# Interface mutations in a minibinder against UPF0342 protein HMPREF3293_02283

The target is UPF0342 protein HMPREF3293_02283 from Eubacteriales.

Target sequence: MVNVYDKANELAGLIKQSDEYKAYDRIKDEVYEDEQNKRMIKDYKKLQFEAQAAYLTGQEPAPELMEKIQKMGEVLQFNPKITEFFSAEYKFNTLVSDVYKIIGDACDVGANMFDED

Starting binder sequence: GVRVTLDRPSDDVEFRYFENASPNGILAAAYFRDDDDRVVAIAEAYRYRGRLEFRVEYLDPNALLIPFQVGNYYFVTYRPRTYILRIEED

All structures and outcomes here are computed predictions, not laboratory measurements.

## Mutant 1

Y46→M/L64→M/F68→Y weakens predicted binding, so the starting design remains the parent sequence. Binder M46 lacks the tyrosine's hydrogen bond to target K101. Binder Y68 gains a hydrogen bond to the backbone of target Q48 but stops packing against Q52 and I69. These losses may outweigh the added contact between binder M64 and target P80.

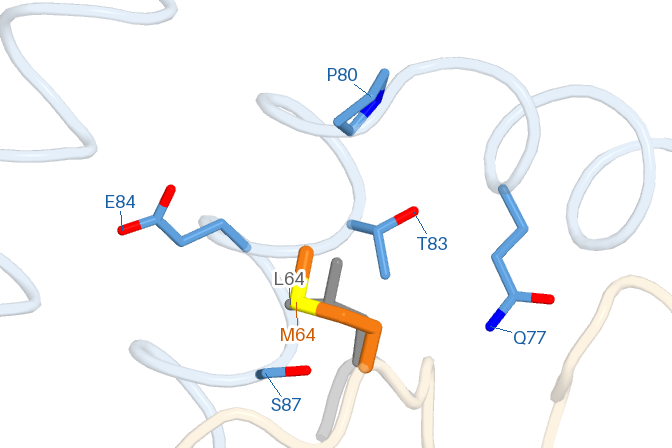
L64→M beside target Q77, P80, T83 and E84, with the old side chain gray, the new one orange and target residues blue. Here and below, any dashes link polar atoms that lie close in one sampled model; the text goes by what most predictions agree on, which may be fewer bonds.

## Mutant 2

Y74→F/F75→L/P80→I is a better predicted binder and becomes the parent sequence. Binder loop residue I80 keeps the proline's contacts with target E74 and F78, and adds packing and a backbone hydrogen bond with target Q77. Unlike proline, isoleucine has a backbone NH to donate, which may help, although its effect is not isolated. On the preceding strand, L75 retains target M66 but loses I69, and F74 grazes target Y90.

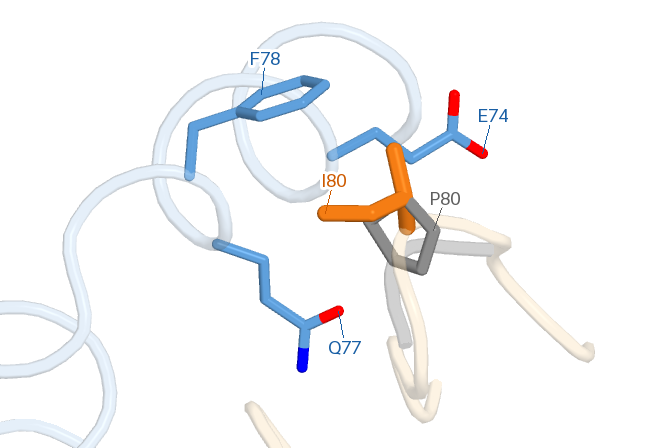
P80→I with target E74, Q77 and F78.

## Mutant 3

With R51→S/E53→Y/R55→V, predicted binding is much weaker. All three mutations remove charges from the binder's fifth strand. R51 makes little contact, but E53 forms a salt bridge with target K101, and R55 with target D98. Neither bridge survives, which suggests that this stretch of target helix favors complementary charges.

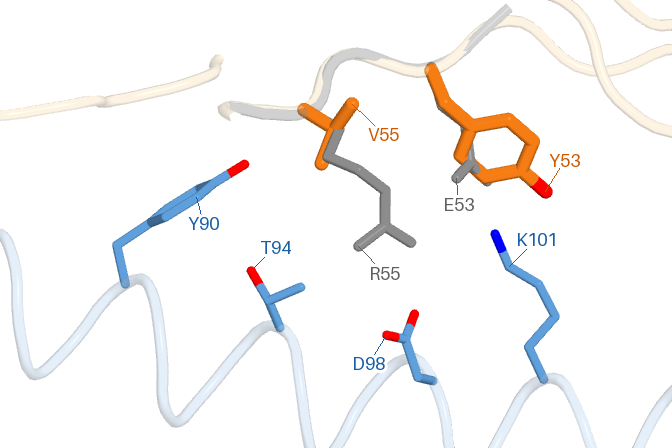
R55→V/E53→Y with target Y90, T94, D98 and K101.

## Mutant 4

R51→H/P67→E/F74→S is a much poorer predicted binder. Binder E67 still lies against target Y90, while S74 loses the phenylalanine's light contact with that ring. Elsewhere, binder T82 loses a hydrogen bond to target E74. These changes seem small for so large a decline; placing charged and polar groups where nonpolar ones flanked the tyrosine may contribute.

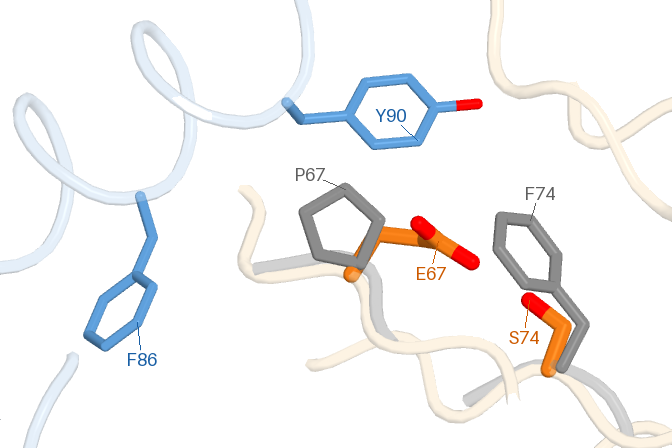
P67→E/F74→S near target F86 and Y90.

## Mutant 5

L64→W/Q69→K/F74→V makes predicted binding much weaker. In the binder loop, W64 reaches target P80 but gives up the backbone hydrogen bond to target Q77, and nearby binder I66 loses target Y44. The bulky indole may distort this loop. Binder V74 no longer brushes target Y90, and position 69 remains peripheral.

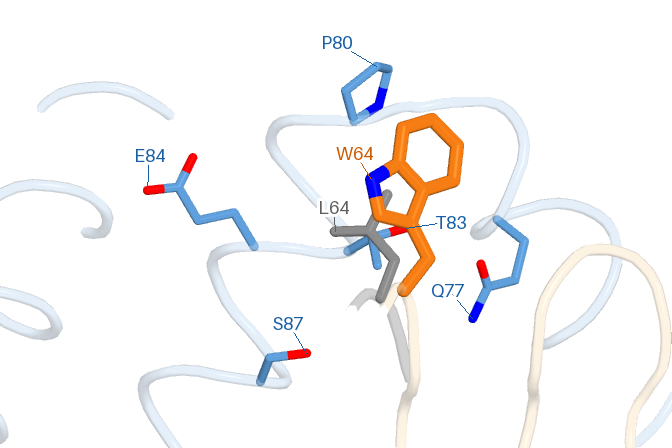
L64→W among target Q77, P80, T83, E84 and S87.

## Mutant 6

Y58→F/Y73→F/R79→N leaves predicted binding essentially unchanged, and the mutations are not retained. Removing the hydroxyls at binder positions 58 and 73 eliminates hydrogen bonds to target S87 and E60, respectively. Both rings stay packed, and F58 adds target Y90, so the hydroxyls appear dispensable in this combination. Binder N79 preserves the backbone hydrogen bond to target Q77.

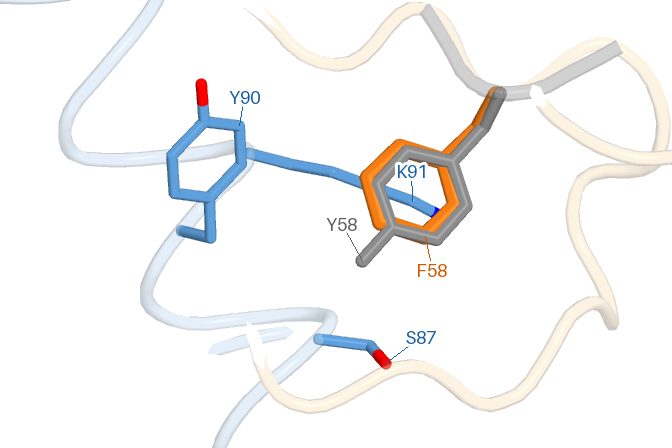
Y58→F with target S87, Y90 and K91.

## Mutant 7

A21→D/L64→P/R81→E strengthens predicted binding, and all three mutations enter the parent sequence. Binder P64 loses its packing against target T83 but keeps the backbone hydrogen bond to Q77, while binder I66 gains target L76. Binder D21 makes no stable contact, and position 81 still only skims target E74 and Q77. The contacts do not clearly explain the gain, though proline may stiffen the loop in a suitable shape.

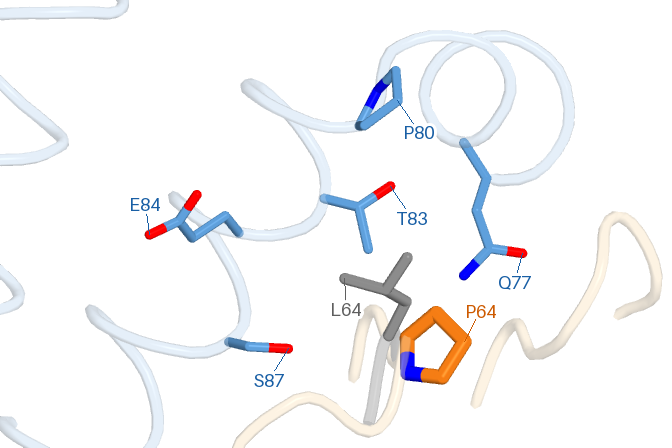
L64→P beside target Q77, P80, T83, E84 and S87.

## Mutant 8

For Y48→Q/R79→H/T82→Y, predicted binding is much weaker, and the binder shifts on the target. Binder Q48 loses the tyrosine's packing against target K101 and D105 and its hydrogen bond to D105. Binder H79 loses the backbone bond to target Q77. The small binder T82 fits against target Q70 and hydrogen-bonds to E74, whereas Y82 lies against target M66, perhaps because the ring cannot fit the original site.

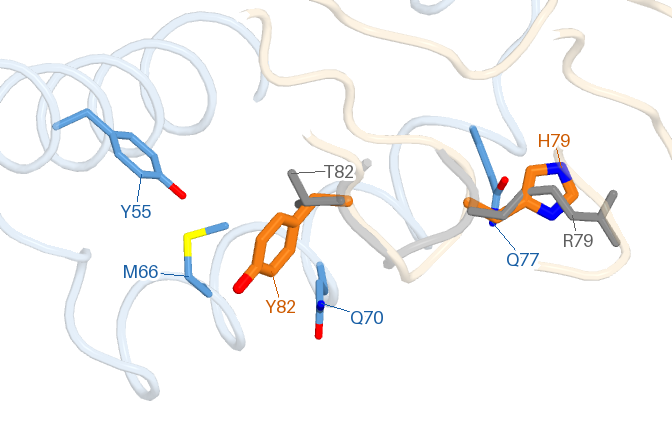
T82→Y/R79→H with target Y55, M66, Q70 and Q77, the parent binder superimposed on the new pose.

## Mutant 9

R49→T/Y58→E/F68→I yields a poorer predicted binder. The salt bridge from binder R49 to target D105 disappears, while E58 forms one with target K91. Binder I68 keeps target Q48 but exchanges Q52 and I69 for Y44. The new charge pair apparently fails to offset the losses, even with added backbone hydrogen bonds to target Q48 and Q52.

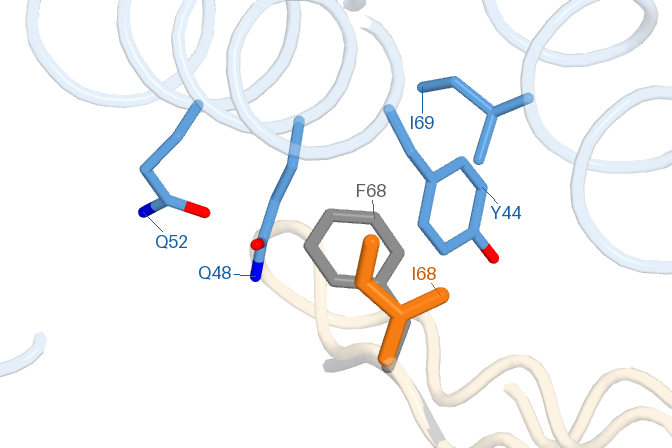
F68→I with target Y44, Q48, Q52 and I69.

## Mutant 10

P67→M/G71→Y/Y73→N greatly weakens predicted binding. Binder Y71 gains packing against target Y55, and M67 maintains contact with target Y90, although binder F74, which packs there in the parent, loses it. Position 73 remains marginal. The contacts explain little; replacing a proline and a loop glycine may disturb the binder's own backbone geometry.

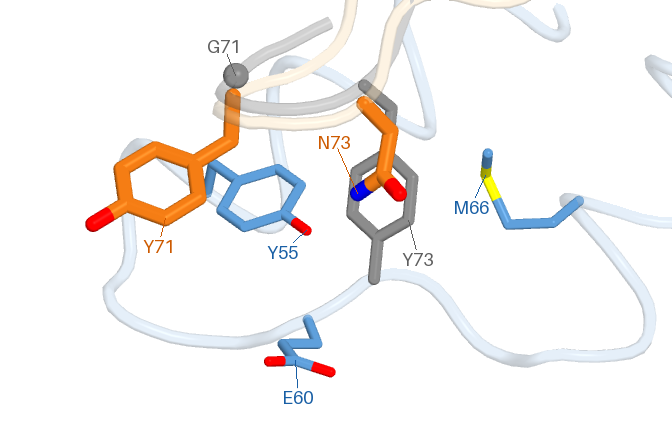
Y73→N/G71→Y near target Y55, E60 and M66.

## Mutant 11

F68→H/L75→S/R79→F is a far poorer predicted binder and cannot be placed reliably on the target. In the parent, F68 rests against target Q48, Q52 and I69, L75 against target M66, and the R79 backbone bonds to target Q77. More polar residues at 68 and 75 plausibly cover the target's methionine and isoleucine less well.

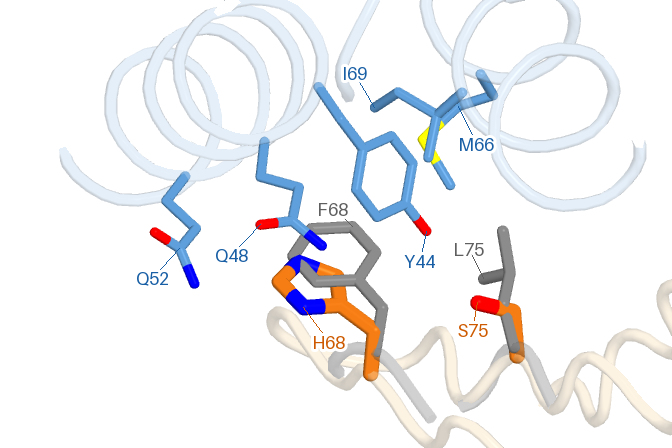
F68→H/L75→S overlaid on the parent's pose, with target Y44, Q48, Q52, M66 and I69.

## Mutant 12

With E53→L/F68→M/E81→H, predicted binding is weaker. Binder L53 has no charge to pair with target K101. Binder M68 keeps target Q48 and I69 and trades Q52 for Y44, while binder V70 loses target Q52 and M66. Position 81 stays peripheral. Either the missing salt bridge or the altered packing could account for the decline.

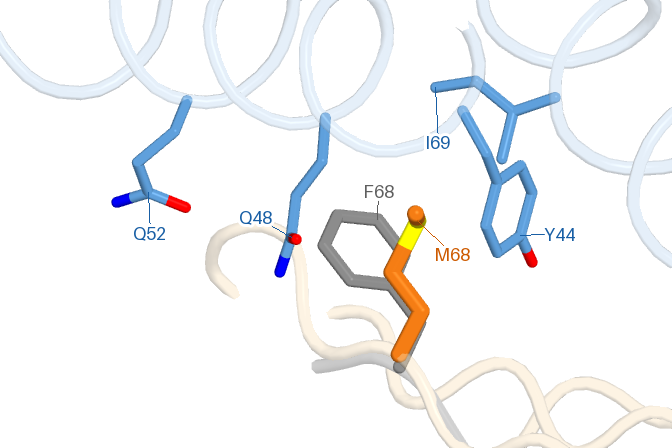
F68→M with target Y44, Q48, Q52 and I69.

## Mutant 13

L65→I/T77→S/E81→D gives much weaker predicted binding, with no dependable bound structure. In the parent, the L65 backbone bonds to target S87, and T77 packs against target E74 and Q77 while bonding to Q77 through its backbone. The mutations are chemically conservative, and the cause is unresolved. Altered branching at 65 or the lost methyl group at 77 may matter.

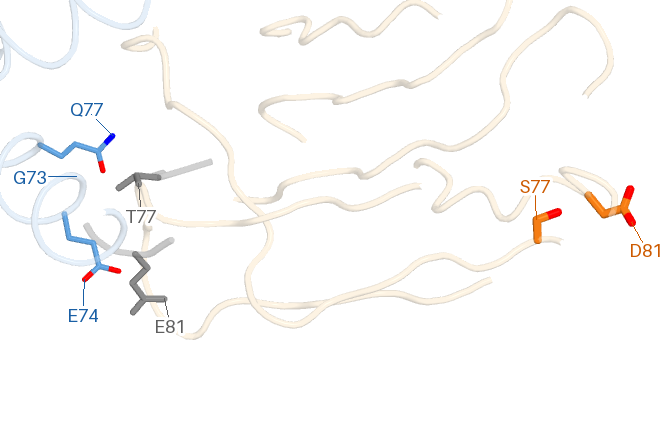
T77→S/E81→D overlaid on the parent's pose, with target G73, E74 and Q77.

## Mutant 14

N72→A/R79→I/R86→P produces a much poorer predicted binder whose placement is uncertain. In the parent, N72 and R86 only graze target Y55 and E60, respectively, and R79 bonds to target Q77 through its backbone. Proline at 86 could disrupt the binder's eighth strand, and a β-branched residue at 79 could strain the loop.

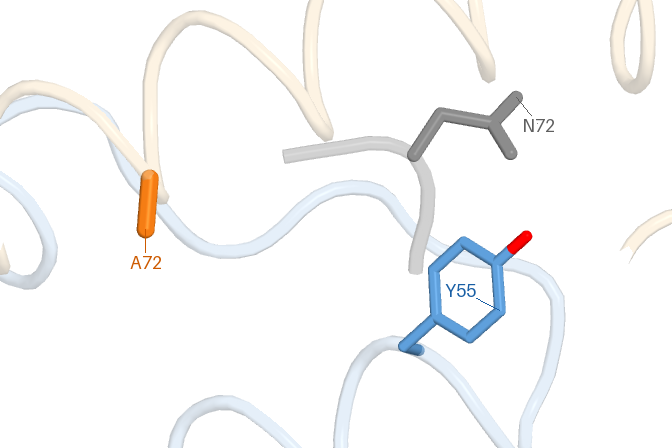
N72→A overlaid on the parent's pose, beside target Y55.

## Mutant 15

After R49→V/E53→K/A63→Y, predicted binding is much weaker. The salt bridges from binder R49 to target D105 and from binder E53 to target K101 both vanish, as does the hydrogen bond from binder Y46 to K101. None of the new residues makes a stable contact. Lysine at 53 may also repel the target lysine that glutamate attracted.

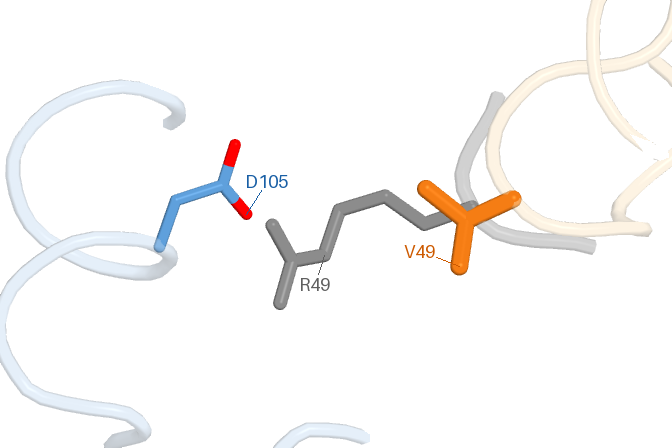
R49→V beside target D105.

## Mutant 16

R49→Y/P64→K/F68→Y is a much poorer predicted binder. Binder Y49 touches target D105 but cannot form the salt bridge, and K64 exchanges the backbone bond to target Q77 for packing against T83. As in mutant 1, binder Y68 bonds to the backbone of target Q48 and loses Q52, so the added hydroxyl again shows no evident benefit.

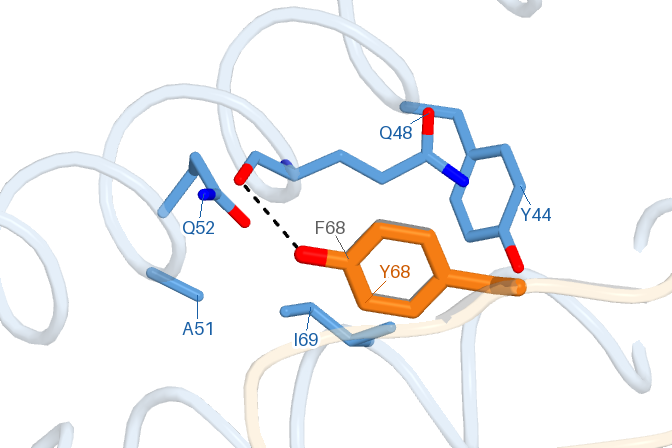
F68→Y with target Y44, Q48, A51, Q52 and I69.

## Mutant 17

V70→T/G71→W/E81→A sharply weakens predicted binding and leaves no reliable model of the complex. In the parent, V70 nestles among target A51, Q52, Y55 and M66, while G71 and E81 make little contact. Threonine would bring a hydroxyl into that largely nonpolar site, and tryptophan may crowd the adjoining loop.

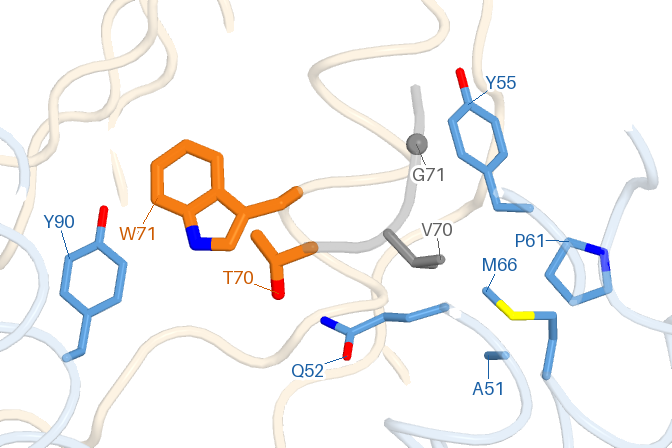
V70→T/G71→W overlaid on the parent's pose, with target A51, Q52, Y55 and M66.

## Mutant 18

For Y48→K/Y78→H/E81→N, predicted binding is far weaker. Binder K48 loses the tyrosine's contacts with target K101 and D105, despite a charge that could suit the aspartate. Positions 78 and 81 remain marginal, but binder Y46 and I80 lose their hydrogen bonds to target K101 and Q77, respectively. Together with mutant 8, this suggests that a flexible polar chain substitutes poorly for the ring at 48.

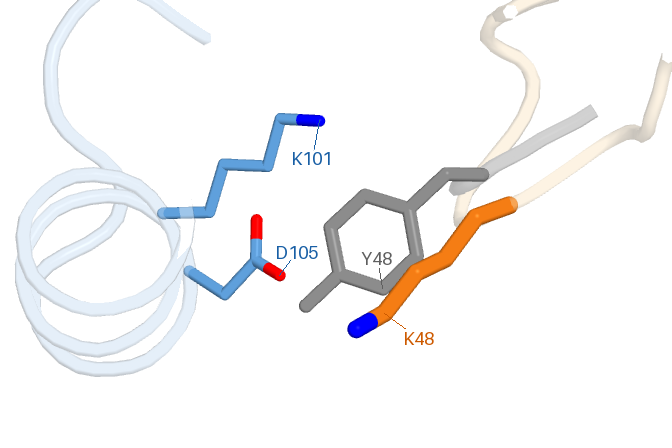
Y48→K with target K101 and D105.

## Mutant 19

V56→E/F74→W/R79→Y makes a much poorer predicted binder with no trustworthy bound orientation. In the parent, V56 and F74 both pack against target Y90, which also hydrogen-bonds to the V56 backbone. A carboxylate may be costly to bury there, and tryptophan may be too large. Binder Y79 could also disturb the loop's backbone bond to target Q77.

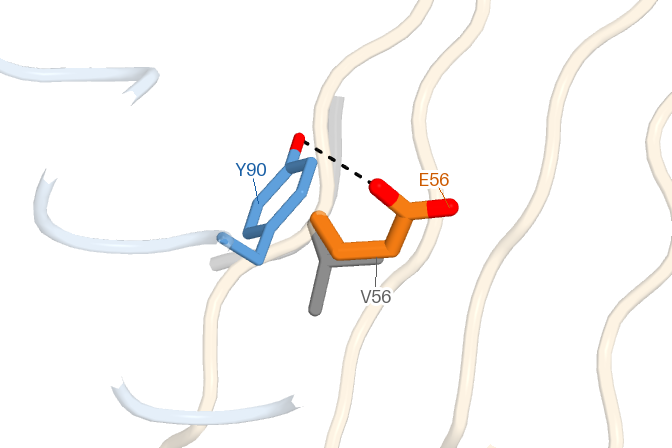
V56→E overlaid on the parent's pose, beside target Y90.

## Final design

Mutant 7 is the best design overall, with much stronger predicted binding than the starting sequence. It carries A21→D/L64→P/Y74→F/F75→L/P80→I/R81→E.

Final binder sequence: GVRVTLDRPSDDVEFRYFENDSPNGILAAAYFRDDDDRVVAIAEAYRYRGRLEFRVEYLDPNAPLIPFQVGNYFLVTYRIETYILRIEED

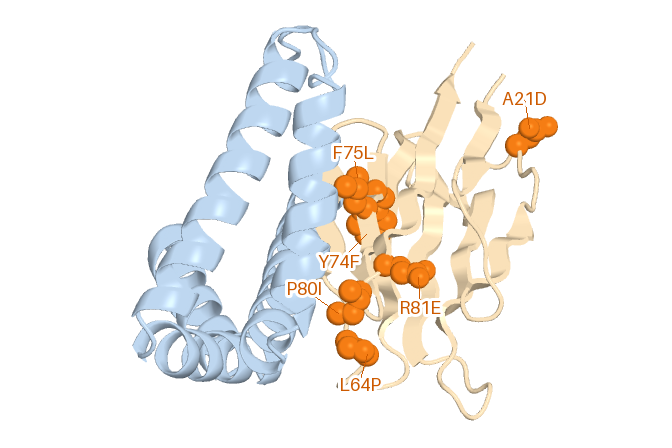
The final complex, with the target pale blue, the binder pale orange and side chains that differ from the start as orange spheres.

## What the target favors

Because every mutant combines several mutations, preferences at single positions are inferences.

The predictions favor a nonpolar center on the binder's strands. Binder I66 sits against target Y44, L76 and F86; binder F68, V70 and L75 cover the region around target Q52, M66 and I69; and binder V56, P67 and F74 surround target Y90. Every mutant that replaces F68 fares worse, whereas either tyrosine or phenylalanine appears acceptable at binder positions 58 and 73.

Along the target's charged stretch, they favor complementary partners: binder R49 for target D105, E53 for target K101 and R55 for target D98, supported by tyrosines at binder positions 46 and 48.

Around target Q77, they favor preserving backbone hydrogen bonds from binder positions 64, 77, 79 and 80. The best design has proline at 64, isoleucine at 80 and threonines at 77 and 82, both of which contact target E74. Binder position 79 accepts arginine or asparagine, while aromatic or β-branched replacements occur only in much poorer predicted binders.

The predictions disfavor removing the salt bridges, putting polar side chains into the nonpolar center, and placing bulky rings at binder positions 64, 71 or 82, even where those rings make new contacts.